User: The target is small ribosomal subunit protein bS16 from Fusobacteriota.

Target sequence: MIKLRLTRFGRKKVPFYRIAAMEVLTKRDGKPVAYVGTYNPLLAENNVVLNEEEILRFLSNGAQPTRTVKSLLEKAGVWAKFEDSKKK

Starting nanobody, numbered sequentially along the chain: QVQLQESGGGLVQAGGSLRLSCAASGTTDSIAYMGWYRQAPGKERELVAGIFRGGETYYADSVKSRFTISRDNAKNTVYLQMNSLKPEDTAVYYCAAKESLYDLDFYWGQGTQVTVSS

Predicted starting complex, target first:
């Protein structure tokens, strides 16, 4: 099972996150299957970058977002697109 | 809910100094981050400086060493000390806050104008 979760990125004092697709059995510091986005919480605009196509593909294959990632997808409108895709 | 009120803007000659204040009210015990952002005419709002609940600070390269962000926990107020001001620093300065770094949206103040004349 794949989870979509935020991972802290970079060694500077600025919080910066990537959205990682990770196999559930992978250790916390293990290599993700893919990176599908970024989140910079300090930017006023364009603070989330999503590979929407890849995210929708992972979701359609049963990937489960963490609560935090789901909230990001909802705010970006990607979750609504996923829910609509299930109606077919 | 968090409300933010800026003050301290004004007109100053190049090389001068100003101190901006941002008073926070409401549920301030849950604020993870406060920062100063600025917007010049025709430009996007950009990060100037920020301070985290733990006291760590961040500065844009363009203001590093000239500006200092600080916090007075007793007054729930964040300050931006701006020294060696340049005409390029002219903008509306906004205070911003997040309750969690995972929140996509900021709380914003109304803005205060800073004008630096040559």
């Amino acid at each position: 099972m794949i989870k979509l979760r935020l991972t802290r990125f970079g060694r500077k004092k600025v919080p910066f996150y990537r959205i990682a697709a990770m196999e559930v059995l992978t250790k916390r510091d293990g290599k993700p299957v893919a990176y599908v986005g970024t989140y910079n919480p300090l930017l006023a605009e364009n603070n989330v970058v999503l590979n929407e196509e890849e995210i929708l593909r992972f979701l359609s294959n049963g990937a489960q977002p963490t609560r935090t990632v789901k909230s990001l997808l909802e705010k970006a409108g990607v979750w609504a697109k996923f829910e609509d895709s299930k109606k077919k | 809910q968090v409300q933010l009120q800026e003050s301290g803007g004004g007109l100053v000659q190049a090389g001068g100094s100003l101190r901006l204040s941002c008073a926070a009210s409401g549920t301030t015990d849950s604020i993870a981050y406060m920062g100063w952002y600025r917007q010049a005419p025709g430009k996007e709002r950009e990060l100037v400086a920020g301070i985290f609940r733990g006291g760590e600070t961040y500065y844009a390269d363009s203001v590093k060493s000239r500006f200092t962000i600080s916090r007075d926990n007793a007054k729930n107020t964040v300050y931006l000390q701006m020294n060696s001001l340049k005409p390029e620093d002219t903008a509306v300065y906004y205070c911003a806050a997040k309750e969690s770094l995972y929140d996509l949206d900021f709380y914003w103040g109304q803005g205060t104008q800073v004008t630096v004349s040559s």

Advisor: Every structure and effect on binding here is a computational prediction, not a measurement.

User: The first round is L101W in the binder's CDR3. L101 rests against target P15 and P41, and its backbone hydrogen-bonds to Y39. Does the mutation compromise recognition?

Advisor: Yes, predicted recognition is compromised, so the starting design remains the parent. W101 keeps both prolines and reaches target L42, but loses the bond to Y39. Binder L47 and F52 also leave L42, and Y102 leaves target L6. In this parent, fitting the larger ring seems to unsettle its neighbours.

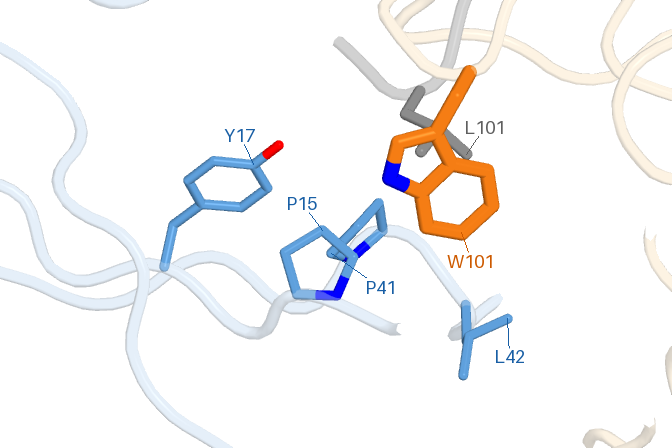
L101W, with the old side chain gray, the new one orange, and target P15, Y17, P41 and L42 blue. The close-ups each come from a single predicted structure, whose polar contacts are dashed; a bond that most other predictions lack is treated as absent in the text.

User: In CDR3, D103 makes a backbone hydrogen bond to target Y39, and F106 lies against L42. Could D103L with F106K cost the binder some grip?

Advisor: Yes, the modelled grip loosens, and the parent stays. L103 keeps the backbone bond. K106 hydrogen-bonds to the backbone of target P41 and L43, while binder K98 loses its bond to P41. The new lysine may compete with K98, though neither mutation is tested alone.

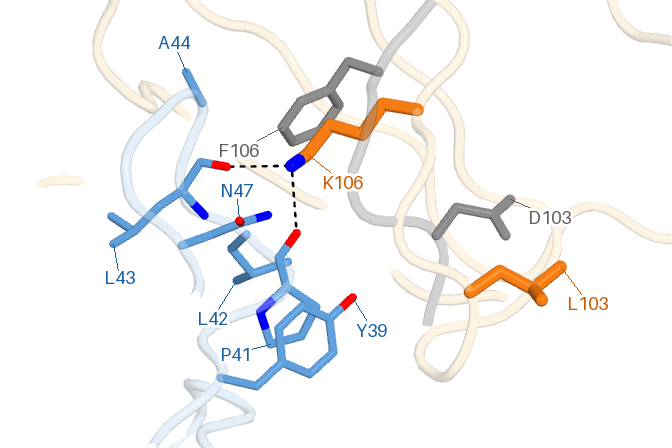
F106K and D103L beside target Y39, P41, L42 and L43.

User: Binder D105 forms a salt bridge with target K75. How does binding shift, if at all, with D105E?

Advisor: Predicted binding hardly shifts, and the mutation is not kept. The longer glutamate retains the charge but finds no lasting contact, which suggests that this salt bridge contributes little.

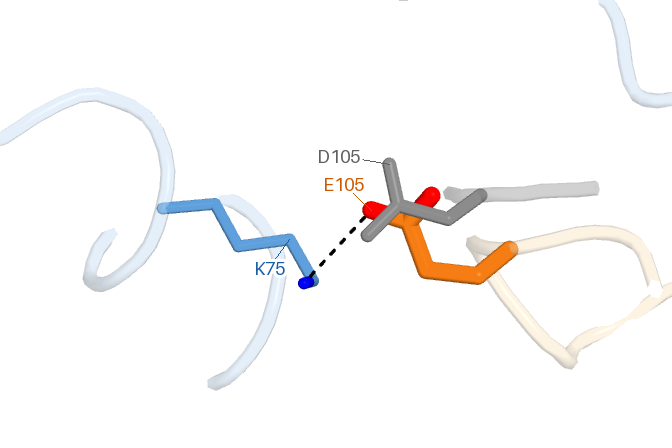
D105E with target K75.

User: What verdict would you give T28I, A32L and L101W together? T28 and A32 in CDR1 have no stable target contact, while L101 meets target P15, P41 and Y39.

Advisor: Favourable; predicted binding goes up, and this becomes the parent. W101 covers target P15, Y17, P41 and L42 while keeping the backbone bond to Y39. In the framework, E44 gains a hydrogen bond to target N46, and L47 leaves L42. Neither I28 nor L32 engages the target, but since L101W alone does worse, one or both may help seat the tryptophan.

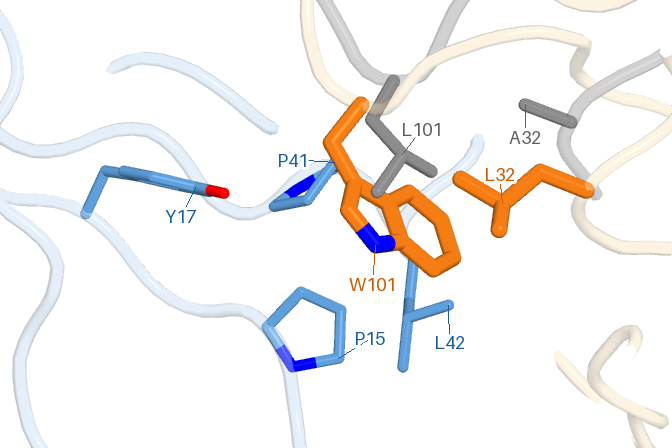
L101W and A32L with target P15, Y17, P41 and L42.

User: In CDR3, L104 contacts target Y39, S71, L72 and K75, D105 pairs with K75, and F106 touches L42. Do L104S, D105S and F106S together improve affinity?

Advisor: No, predicted affinity drops sharply, and the parent stands. No reliable bound arrangement emerges. Small, polar serines probably cannot replace the hydrophobic surface of leucine and phenylalanine, although each mutation's share is unknown.

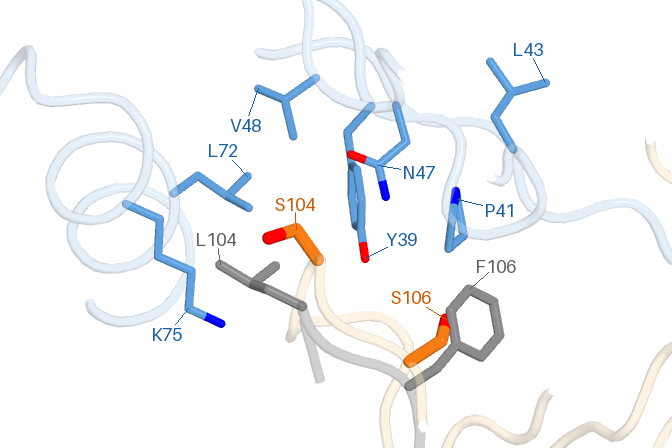
L104S and F106S near target Y39, P41, L43, L72 and K75.

User: Binder W101 spans target P15, Y17, P41 and L42, with its backbone bonded to Y39. Does W101K compromise recognition?

Advisor: Yes, predicted recognition is severely compromised, so W101 stays. The variant cannot be placed on the target with confidence. This patch of rings and leucine likely suits a broad aromatic face far better than a flexible chain with a charged tip.

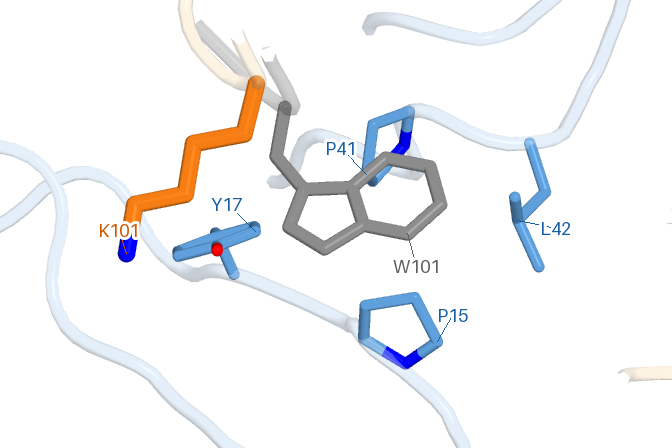
W101K with target P15, Y17, P41 and L42.

User: F52 in CDR2 touches target P15 and L42. In CDR3, K98 hydrogen-bonds to target Y39 and the P41 backbone, and D103's backbone bonds to Y39. Could F52V, K98L and D103M weaken the grip?

Advisor: Yes, the computed grip loosens greatly, and all three are dropped. There is no dependable pose to inspect. Leucine cannot make lysine's side-chain hydrogen bonds, which is one plausible cause, but the other mutations may contribute.

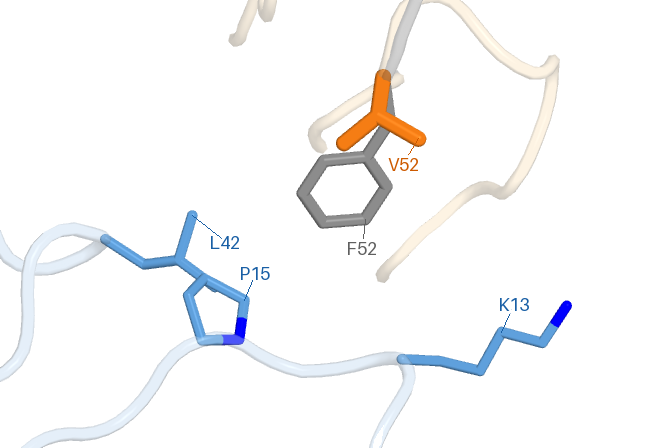
F52V laid onto the parent's pose, with target K13, P15 and L42.

User: Neither G54 in CDR2 nor E99 in CDR3 holds a steady contact with the target. How does binding shift with G54R and E99K?

Advisor: It shifts upward in the prediction, and both join the parent. Neither new side chain settles against the target, so contacts do not explain the gain. The pair makes the binder more positive and might alter the loops' preferred shapes.

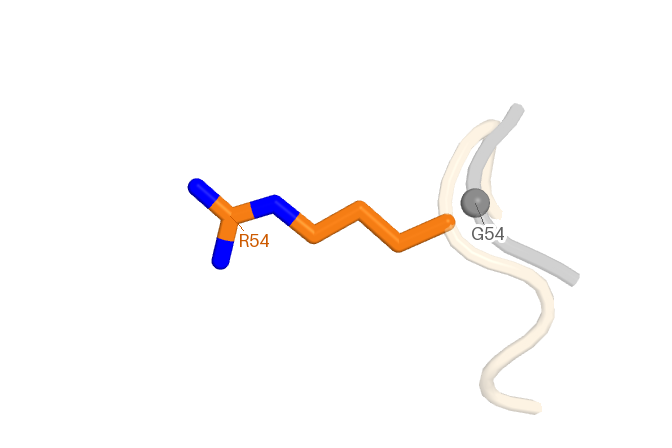
G54R, with no target residue close enough to draw.

User: What is your verdict on K98E, Y102M and F106V in CDR3? K98 bonds to target Y39 and P41, Y102 leans on L6 and Y17, and F106 meets L42.

Advisor: Strongly unfavourable; predicted binding goes far down, and the parent is unchanged. The model finds no convincing complex. Glutamate cannot donate a hydrogen bond to a backbone carbonyl as lysine does, and two aromatic rings disappear too, so several causes are possible.

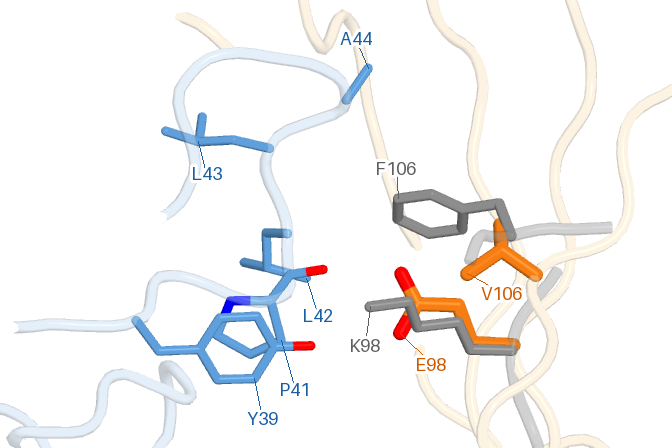
K98E and F106V laid onto the parent's pose, with target Y39, P41, L42, L43 and A44.

User: Y33 in CDR1 sits against target L42, and binder K98 bonds to Y39 and P41. Does Y33T with K98R improve affinity?

Advisor: No, expected affinity falls steeply, and neither is kept. The binder's placement becomes uncertain. Arginine preserves the charge, but its wider head may fit the lysine site poorly, or the short threonine may leave L42 less covered. This round cannot separate the two.

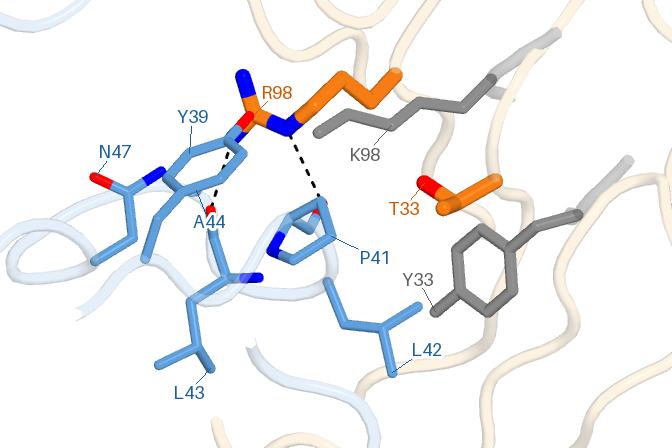
K98R and Y33T near target Y39, P41, L42 and N47.

User: S30 in CDR1 has no regular partner on the target. Does S30D compromise recognition?

Advisor: No, predicted recognition is essentially unaffected, and the parent keeps S30. Aspartate finds no partner either, so its charge is probably accommodated away from the interface.

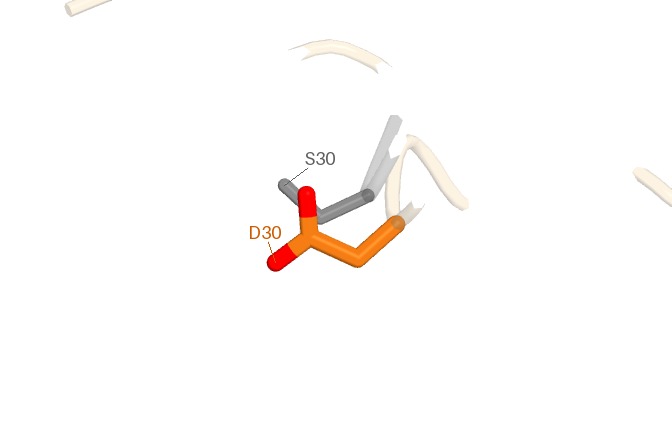
S30D, with no target residue within drawing distance.

User: Could F52Q with W101L cost some grip? Binder F52 touches target P15 and L42, while W101 covers those two plus Y17 and P41 and bonds to Y39.

Advisor: Yes, the predicted grip loosens considerably, so the parent stays. Q52 makes no lasting contact, and L101 keeps the prolines and the Y39 bond but loses Y17 and L42. Binder Y37 gains contact with L42, and Y58 with P15 and L42, yet K98 loses both hydrogen bonds and F106 leaves L42. A less securely seated CDR3 is the likely cost.

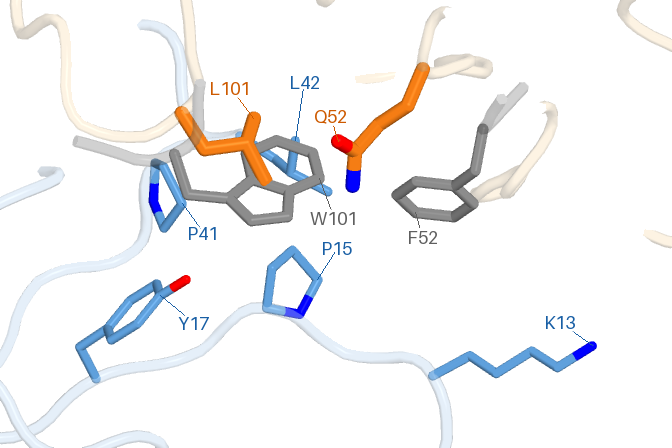
W101L and F52Q with target K13, P15, Y17, P41 and L42.

User: How does binding shift with F52L alone, replacing the CDR2 ring that rests on target P15 and L42?

Advisor: Computed binding shifts upward, and F52L enters the parent. L52 itself has no persistent target contact. However, binder Y58 gains a hydrogen bond to the target K13 backbone and contact with P15, and framework Y37 reaches L42. The smaller residue may let these tyrosines close in while CDR3 keeps its hold.

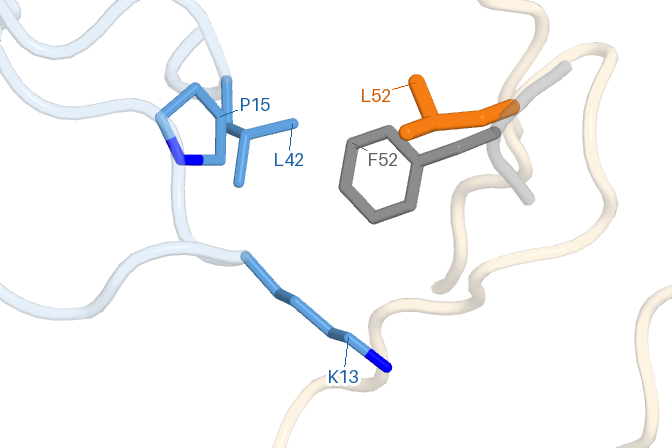
F52L with target K13, P15 and L42.

User: What verdict would you give W101L alone? In this parent, W101 still lies across target P15, Y17, P41 and L42 and bonds to Y39.

Advisor: Very unfavourable; predicted binding falls a long way, and W101 is retained. Leucine keeps the prolines and the backbone bond but gives up Y17 and L42, while binder F106 adds target L43. The indole's wider coverage appears important here. Since leucine beats tryptophan in the starting design, the preference evidently depends on the surrounding binder residues.

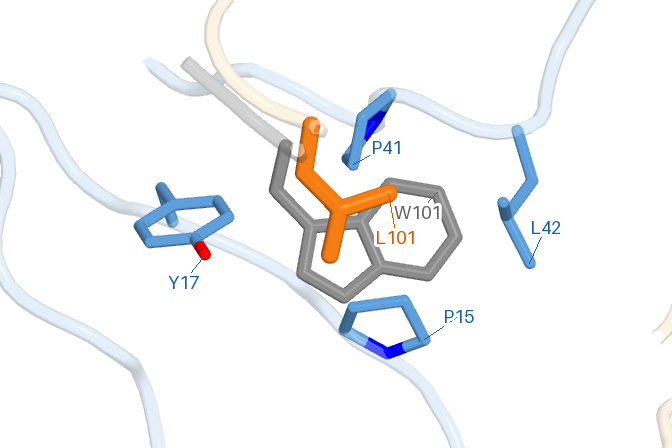
W101L with target P15, Y17, P41 and L42.

User: Do W101Y, L104M and D105Q improve affinity? W101 covers that same patch, L104 nestles among target Y39, T68, S71, L72 and K75, and D105 pairs with K75.

Advisor: No, modelled affinity drops heavily, and none is carried forward. Y101 misses L42, M104 retains only Y39 and L72, and Q105 just grazes K75. Binder K98 loses both hydrogen bonds, and framework R45 loses its backbone bond to target E45. The damage seems spread across the interface and cannot be assigned to one mutation.

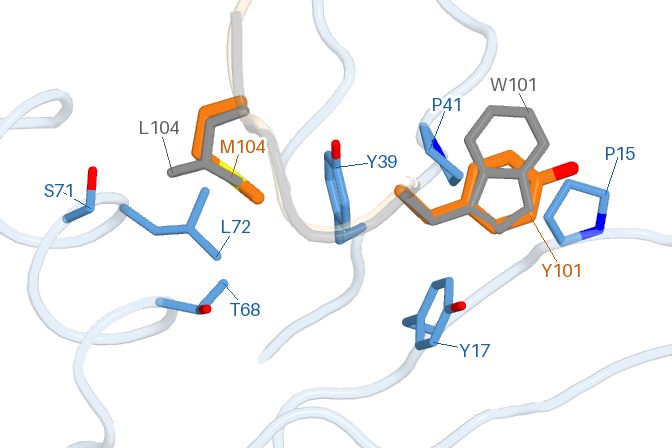
W101Y and L104M among target P15, Y17, Y39, P41, T68, S71 and L72.

User: Y102 in CDR3 now touches only target Y17. Does Y102F compromise recognition?

Advisor: No, predicted recognition is about the same, and the parent keeps Y102. Phenylalanine contacts target L6 and T68 as well as Y17, without a clear benefit. The tyrosine hydroxyl therefore looks dispensable.

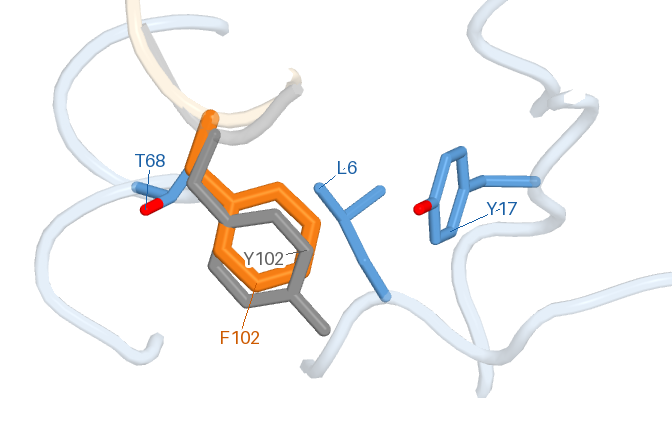
Y102F with target L6, Y17 and T68.

User: Y58 in CDR2 bonds to the target K13 backbone and lies against P15 and L42, while binder K98 bonds to Y39 and P41. Could Y58S with K98W loosen the grip?

Advisor: Yes, the expected grip is far weaker, and the parent stands. No trustworthy pose results. Serine is probably too short to stand in for Y58, and tryptophan may crowd the lysine's polar site, but neither effect is isolated.

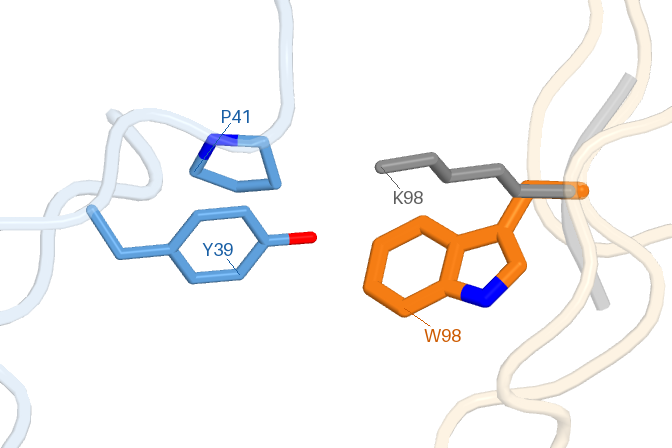
K98W laid onto the parent's pose, with target Y39 and P41.

User: How does binding shift with Y58F, D105N and F106H? Binder Y58 engages target K13, P15 and L42, D105 bridges to K75, and F106 rests on L42.

Advisor: It shifts far downward in the prediction, so these are left out. F58 contacts target V14, P15 and L42 but lacks the bond to K13. N105 hydrogen-bonds to K75, and H106 only brushes P41 through A44. Binder K98 trades both hydrogen bonds for simple contact with P41, L104 leaves K75, and Y102 gains T68. The lost hydrogen bonds and weaker packing at 106 may together explain the decline.

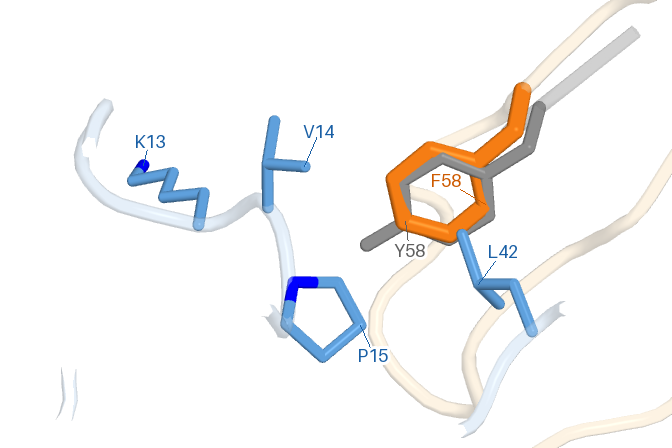
Y58F with target K13, V14, P15 and L42.

User: Which design comes out best overall?

Advisor: The parent carrying T28I, A32L, F52L, G54R, E99K and L101W. It is predicted to bind far better than the start, with a confidently modelled interface.

Final sequence: QVQLQESGGGLVQAGGSLRLSCAASGTIDSILYMGWYRQAPGKERELVAGILRRGETYYADSVKSRFTISRDNAKNTVYLQMNSLKPEDTAVYYCAAKKSWYDLDFYWGQGTQVTVSS

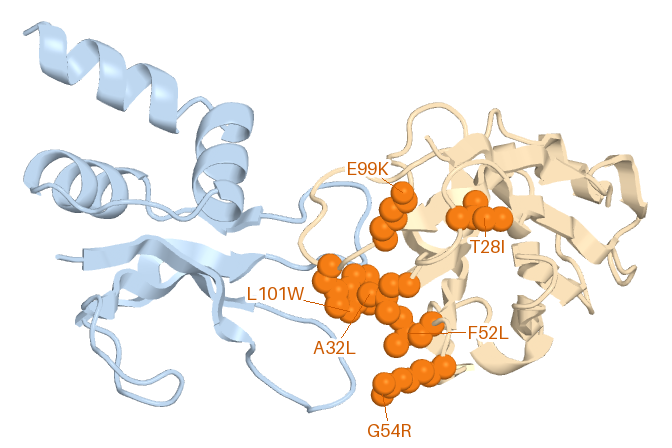
The whole final complex, with the target pale blue, the binder pale orange, and side chains that differ from the start as orange spheres.

User: What does this target want from a binder?

Advisor: The predictions favour broad hydrophobic coverage of target P15, Y17, P41 and L42. Tryptophan at binder 101 supplies it best among the residues tried, provided the CDR1 mutations accompany it. Binder Y33, Y37, Y58 and F106 surround L42 with aromatic rings, while L104 fits between target Y39 and the helix carrying L72. At 52, leucine is preferred to phenylalanine, apparently because it leaves room for neighbours.

They also favour hydrogen bonds from binder K98 to target Y39 and the P41 backbone, from the backbones of 101 and 103 to Y39, and from Y58 to the K13 backbone. Every variant replacing K98 fares far worse, though always alongside other mutations. R54 and K99 help as a pair without steady contacts, while S30D, Y102F and D105E make little difference.

The changes to avoid, on these predictions, are putting lysine or leucine in place of a well-seated W101, making 104 and 106 small or polar, and any combination that disturbs K98's hydrogen bonds.